# A nanobody against 4a-hydroxytetrahydrobiopterin dehydratase

The target is 4a-hydroxytetrahydrobiopterin dehydratase from Alphaproteobacteria.

Target sequence: MNEKLLSYFLENNWEVRSDNKTALKVFKFKDFKCAFSWMILLAFVSENQNHHPEWKNVYNKIEVTLTTHDLGMLSERDVNLAKEMDKEFEKYIQKV

Starting nanobody, numbered sequentially along the chain: QVQLQESGGGLVMTGGSLRLSCAVSGRTDSISFAAWFRQAPGKEREFVSGMLLETGYSYSADSVKDRFTISRDKTKNTVYLQMNSLKPEDTAVYYCAAIASDKRFNSRNPESYDYWGQGTQVTVSS

All structures and changes in binding described here are predictions, not measurements.

## Trial 1: Arg104Glu + Asn106Ile

The predicted effect of Arg104Glu + Asn106Ile is negative. In the starting design's CDR3, Arg104 lies across the target's Glu15, Val16, Arg17 and Leu24 and hydrogen-bonds to Thr22, while Asn106 hydrogen-bonds to the target's Asn13. The variant has no reliable placement. Glutamate may be repelled by Glu15, and isoleucine's side chain cannot hydrogen-bond, so either could be responsible. The starting design remains the running best.

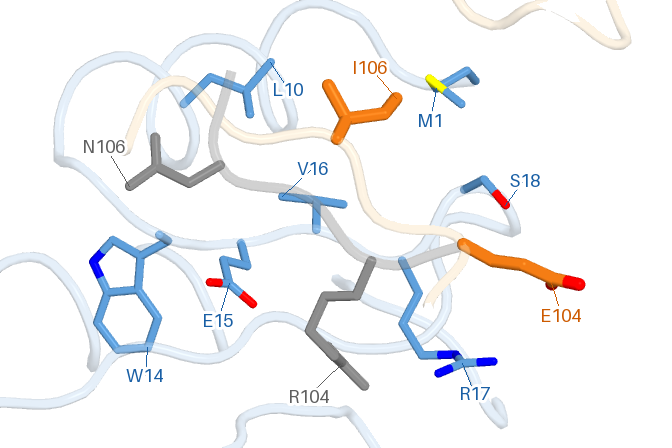
Arg104Glu + Asn106Ile near target residues including Glu15, Val16 and Arg17, with old side chains gray, new ones orange and the target's residues blue. The close-ups each come from a single predicted structure, whose polar contacts are dashed; the description keeps to bonds found in a majority of the models.

## Trial 2: Leu52Lys + Tyr59Phe

Leu52Lys + Tyr59Phe leaves predicted affinity about the same. In CDR2, Leu52 touches the target's Leu6 and Leu10, whereas lysine keeps only Leu6. Phe59 rests against the target's Leu10 and Glu11 as tyrosine does, but lacks the hydroxyl that bonds to the Leu10 backbone. The lost contacts appear dispensable, unless the mutations offset each other. Neither is kept.

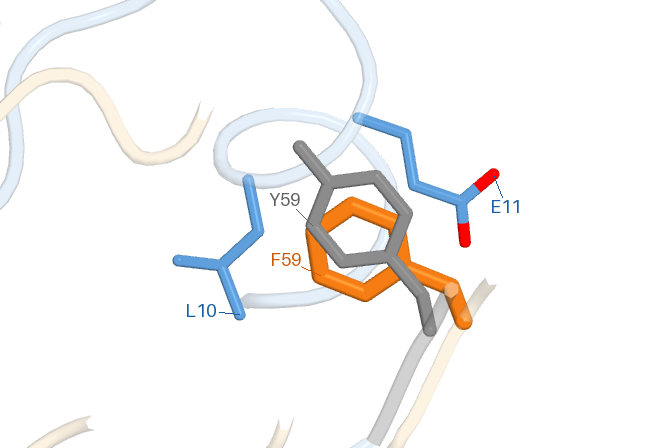
Tyr59Phe beside the target's Leu10 and Glu11.

## Trial 3: Lys103Trp

Lys103Trp is predicted to destabilize the complex severely. Lys103, in CDR3, only grazes Val16, Arg17 and Ser18 on a target strand, yet with tryptophan the model cannot settle on a binding position. Such light contacts do not explain the loss; perhaps a rigid, bulky ring crowds a spot where flexible lysine can bend away. The mutation is dropped.

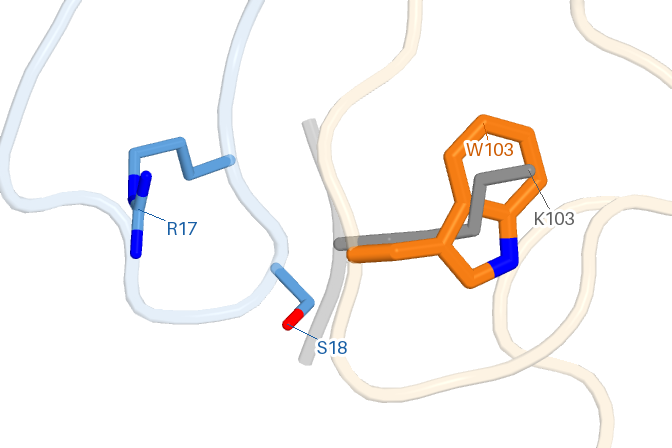
Lys103Trp next to the target's Arg17 and Ser18.

## Trial 4: Ser107Asp + Arg108Tyr

With Ser107Asp + Arg108Tyr, predicted affinity is far lower. In the running best, CDR3's Ser107 brushes the target's Leu10, and Arg108 hydrogen-bonds to the backbone of its Glu11. No dependable complex emerges for the variant. Aspartate may sit poorly near a hydrophobic leucine and an acidic glutamate, but its effect cannot be separated from the tyrosine's. Both are discarded.

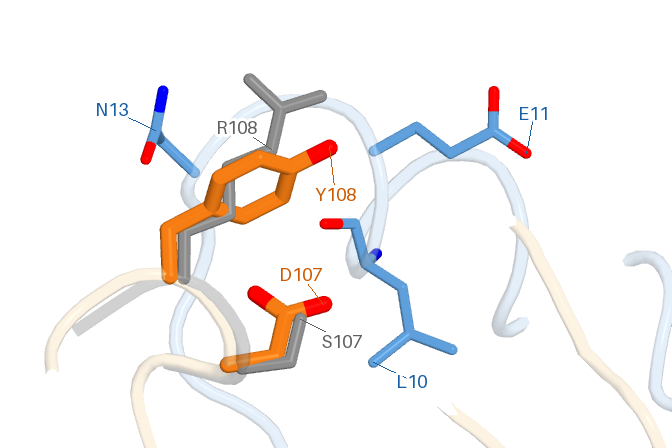
Ser107Asp + Arg108Tyr laid onto the earlier design's pose, with the target's Leu10, Glu11 and Asn13.

## Trial 5: Arg108Trp

Arg108Trp is expected to enhance affinity. Arginine offers only its bond to the target's Glu11 backbone, while tryptophan hydrogen-bonds to the backbone of both Leu10 and Glu11 and rests against Glu11 and Asn13. A broad ring carrying a hydrogen-bond donor plausibly suits this helix end, where backbone carbonyls tend to be exposed.

Elsewhere, the binder's Thr55 gains a hydrogen bond to the target's Glu3, and Asn106 bonds to the Asn13 backbone and touches Glu15, although Leu52 leaves Leu6. This variant becomes the running best.

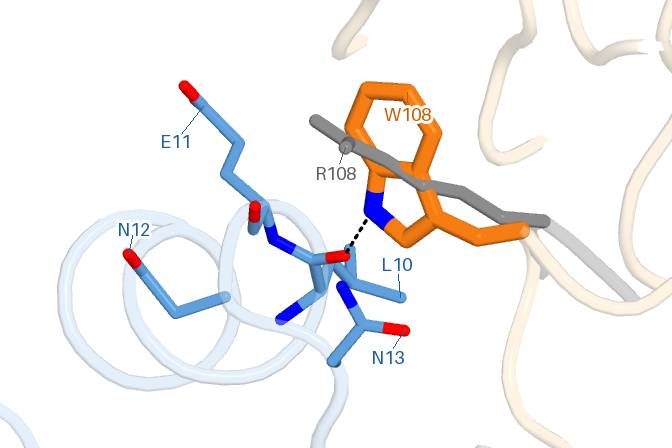
Arg108Trp with the target's Leu10, Glu11, Asn12 and Asn13.

## Trial 6: Tyr59Phe + Lys103Ser

The nanobody carrying Tyr59Phe + Lys103Ser is predicted to bind better. Tyr59 no longer makes its hydrogen bond in the running best, so phenylalanine preserves the contacts with the target's Leu10 and Glu11. Ser103, like lysine, only skims the target strand.

The larger changes lie elsewhere. The binder's Phe33 reaches Leu10 and the backbone of its Ser101 bonds to Ser18, while Arg104 loses Val16 and Leu24, and Asn106 loses Glu15. A smaller residue at 103 may let CDR3 settle differently, but neither mutation is isolated. Both enter the running best.

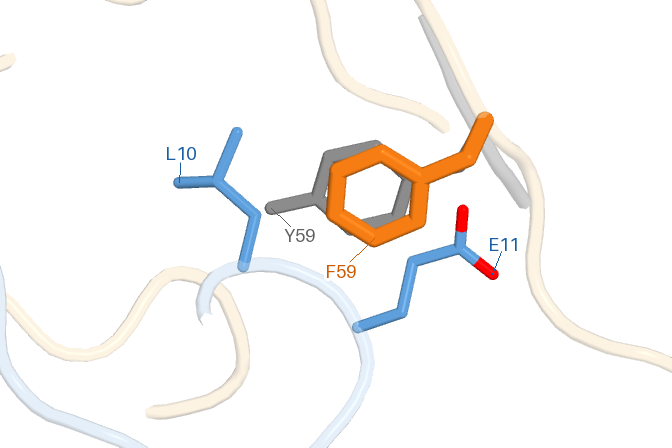
Tyr59Phe alongside the target's Leu10 and Glu11.

## Trial 7: Phe105Met + Trp108Gln

Phe105Met + Trp108Gln is expected to reduce affinity sharply. Phe105, in CDR3, bridges the target's helix and strand by touching Leu10 and Val16. Methionine keeps the main-chain hydrogen bond with Val16 but lies along Val16, Arg17 and Ser18, leaving Leu10. Gln108 retains only the bond to the target's Glu11 backbone.

The binder's Phe33 and Tyr57 also lose Leu10, and Arg104 gives up its bond to Thr22 and sits close to the like-charged Arg17. Uncovering Leu10 is a plausible cause, though the loss cannot be assigned to one mutation. The running best stands.

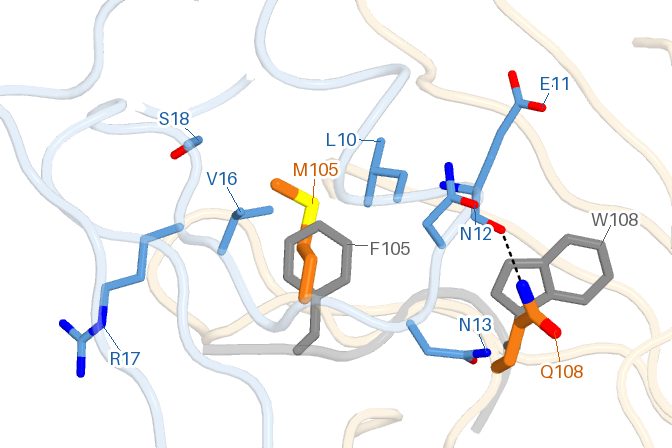
Phe105Met + Trp108Gln with the target's Leu10 to Asn13 and Val16 to Ser18.

## Trial 8: Ser103Thr + Phe105Leu

For Ser103Thr + Phe105Leu, the predicted effect is strongly negative. The binder's Ser103 lightly touches the target's Val16 and Arg17, and Phe105 spans Leu10 and Val16; the variant's placement is uncertain. Leucine is hydrophobic but may lack the ring's reach, and branched threonine could also disturb the loop. Neither goes forward.

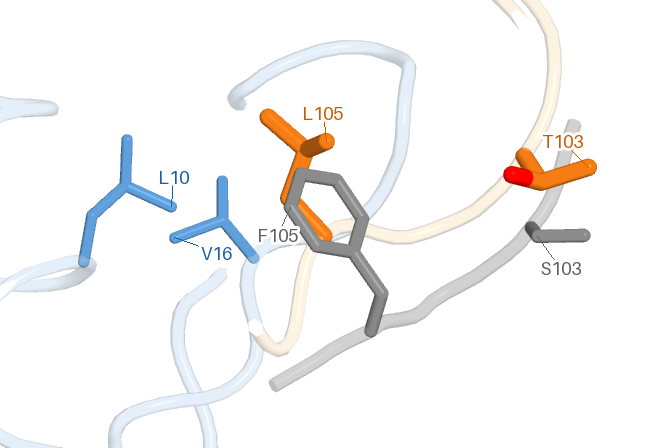
Ser103Thr + Phe105Leu near the target's Leu10 and Val16.

## Trial 9: Phe59Met + Phe105Arg

Phe59Met + Phe105Arg is predicted to bind much worse. Both of the original rings lie against the target's Leu10, with Phe59 also touching Glu11 and Phe105 touching Val16. Without them, no convincing arrangement is found. Arginine would bring a charge onto a hydrophobic patch, and methionine may cover it less well than a ring. Both phenylalanines stay.

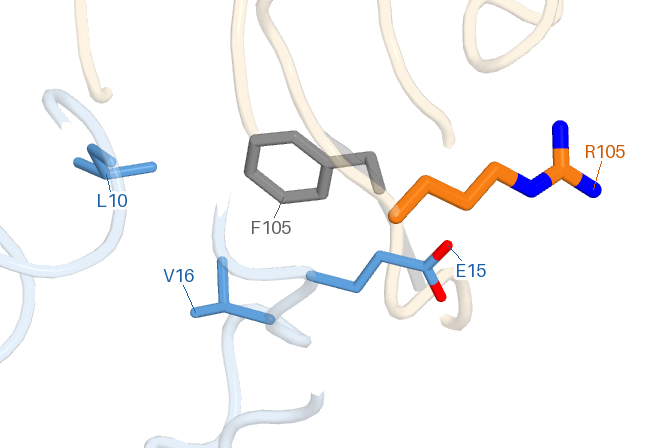
Phe105Arg laid onto the earlier design's pose, with the target's Leu10, Glu15 and Val16.

## Trial 10: Arg104Phe + Trp108Tyr

Predicted affinity is essentially unchanged by Arg104Phe + Trp108Tyr. Arg104 touches the target's Glu15 and Arg17 and bonds to Thr22, whereas phenylalanine lies against Val16 and Arg17 without that bond. Tyr108 keeps the backbone bond and contact with Glu11 but loses Leu10 and Asn13.

A positive charge at 104 therefore seems optional. Tyrosine's acceptance here also points toward Asp107 as the problem in trial 4, although the surrounding sequence differs. The running best keeps Arg104 and Trp108.

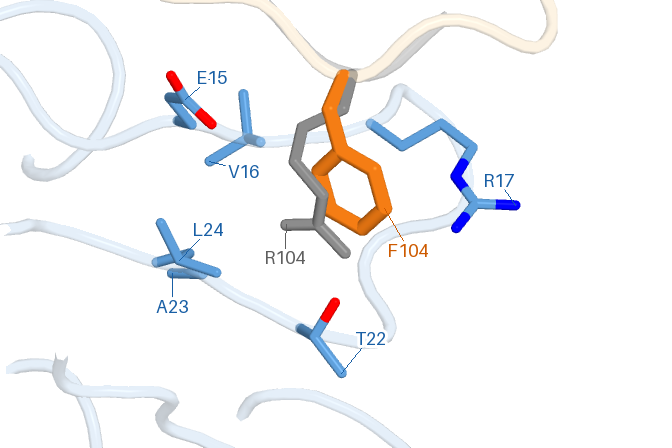
Arg104Phe with the target's Glu15 to Arg17 and Thr22 to Leu24.

## Trial 11: Leu52Ile + Thr55Ser

Leu52Ile + Thr55Ser is predicted to stabilize the complex. In CDR2, Leu52 touches only the target's Leu10, while isoleucine also reaches Met1 and Glu3. Thr55 by now merely rests against Glu3, and serine forms a hydrogen bond to it. These small changes of shape may improve the fit at the target's N-terminus, though their shares are unknown.

In CDR3, the backbone of Ser103 now hydrogen-bonds with the target's Ser18, including a main-chain pairing, and Phe105 gains Met1. Meanwhile the binder's Phe33 and Tyr57 lose Leu10, and Arg104 loses Thr22. Those same losses occur in trial 7, so they alone probably do not explain that result. The pair joins the running best.

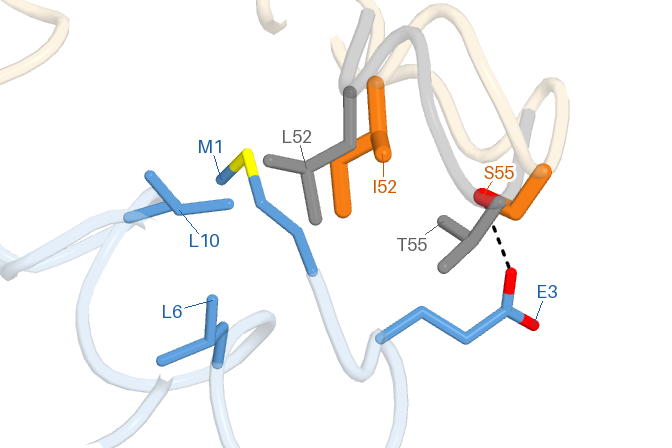
Leu52Ile + Thr55Ser with the target's Met1, Glu3, Leu6 and Leu10.

## Trial 12: Ser32Val

The predicted effect of Ser32Val is neutral. This CDR1 position touches the target's Met1 with either side chain. Valine is more hydrophobic but finds no new partner, which may be why it adds nothing. Ser32 is retained.

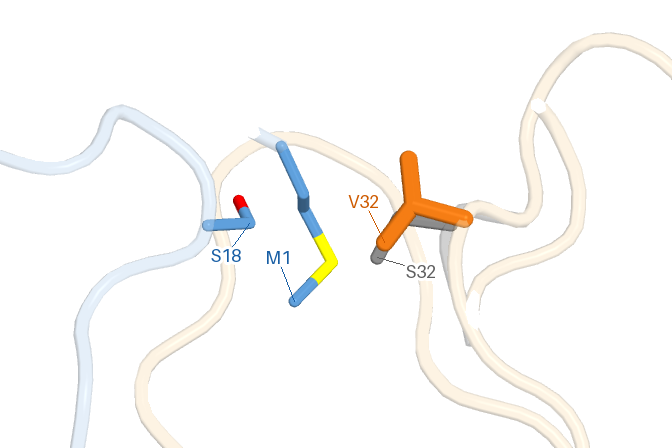
Ser32Val near the target's Met1 and Ser18.

## Trial 13: Asn109Arg

Asn109Arg is predicted to bind about as well as the running best. Although it directly follows Trp108 in CDR3, neither asparagine nor arginine makes lasting contact with the target, so the added charge has no apparent partner. The mutation is not adopted.

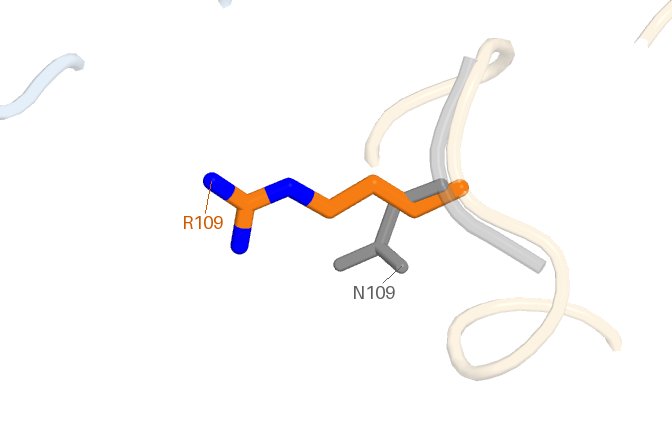
Asn109Arg, with no target residue close enough to be drawn.

## Trial 14: Ser58Ala + Ala100Leu

Ser58Ala + Ala100Leu is expected to make little difference to affinity. Position 58 in CDR2 has no persistent target contact as serine or alanine. In CDR3, replacing Ala100 with the longer leucine adds only a glancing touch on the target's Ser18. Both positions appear peripheral, and the running best is unchanged.

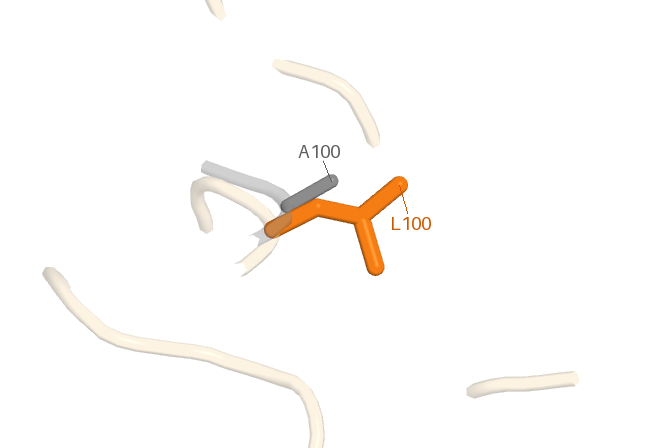
Ala100Leu, with no target residue near enough to be drawn.

## Trial 15: Tyr57Leu + Ser103Arg

Predicted affinity is much lower after Tyr57Leu + Ser103Arg. Tyr57, in CDR2, lies along the target helix at Glu3 and Ser7 and hydrogen-bonds to Glu11, while the backbone of Ser103 bonds with Ser18. The variant cannot be positioned reliably. Leucine lacks tyrosine's ring and hydroxyl, and arginine might disturb the backbone pairing or repel the target's Arg17. Similarly charged lysine is tolerated at 103 in the starting design, so charge alone is a doubtful explanation. Both mutations are set aside.

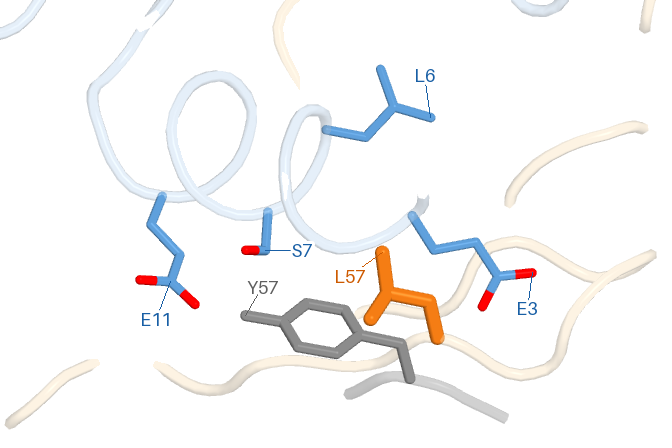
Tyr57Leu with the target's Glu3, Leu6, Ser7 and Glu11.

## Trial 16: Asp102Ser + Phe105Gly

Asp102Ser + Phe105Gly is predicted to destabilize the complex greatly. Asp102, in CDR3, makes only faint contact with the target's Ser18, but Phe105 covers Met1, Leu10 and Val16 and pairs its backbone with Val16. The variant yields no trustworthy binding geometry. Glycine removes the whole ring and loosens the backbone, making it the likelier cause, though it is not tested alone. Neither mutation is kept.

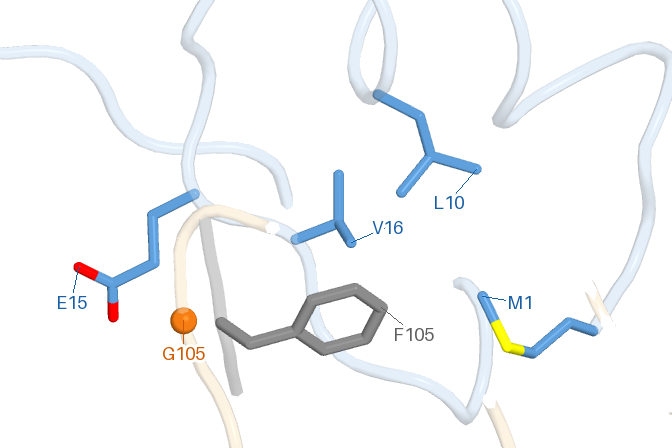
Phe105Gly laid onto the earlier design's pose, with the target's Met1, Leu10, Glu15 and Val16.

## What this target wants from a binder

The overall best is the design from trial 11, carrying Leu52Ile + Thr55Ser + Tyr59Phe + Lys103Ser + Arg108Trp. Its predicted affinity is far higher than the starting design's, and its interface is modelled with confidence.

Final sequence: QVQLQESGGGLVMTGGSLRLSCAVSGRTDSISFAAWFRQAPGKEREFVSGMILESGYSFSADSVKDRFTISRDKTKNTVYLQMNSLKPEDTAVYYCAAIASDSRFNSWNPESYDYWGQGTQVTVSS

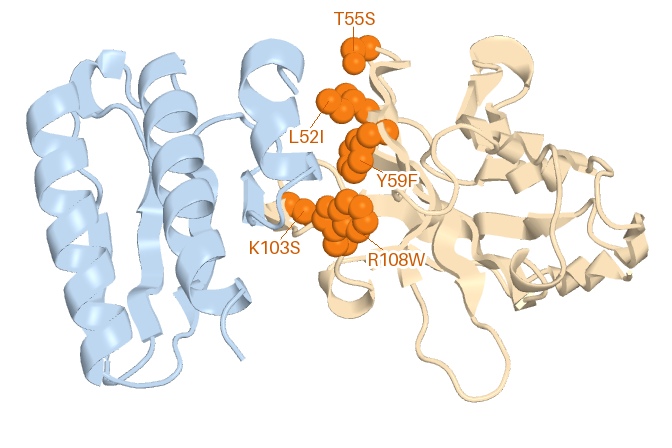
The whole final complex, with the target pale blue, the binder pale orange and side chains that differ from the start as orange spheres.

The predictions favor hydrophobic cover for the target's Met1, Leu10 and Val16. The binder's Phe105 touches them all, helped by Ile52 and Phe59 at Leu10 and by Ser32, Phe33 and Ile52 at Met1. Every variant replacing Phe105 is predicted to bind far worse, although each includes a second mutation.

Along the target helix, the predictions favor hydrogen-bond donors: Ser55 for Glu3, Tyr57 for Glu11, and Ser107 and Trp108 for the backbone at the helix end. Tryptophan at 108 is the only gain traced to a single mutation, and tyrosine appears tolerated there alongside Phe104. Just beyond the helix, the binder's Asn106 supplies a polar partner for Asn13.

Along the target strand, the favored design pairs backbone with backbone, using the small Ser103 against Ser18 and Phe105 against Val16. Arg104 forms a salt bridge with Glu15, though that position also seems to accept a ring.

The predictions argue against tryptophan at 103 and, less directly because the mutations come in pairs, against replacing Phe105 or Tyr57 or placing acidic residues at 104 or 107. The mutations tried at positions 32, 58, 100 and 109 offer no predicted gain.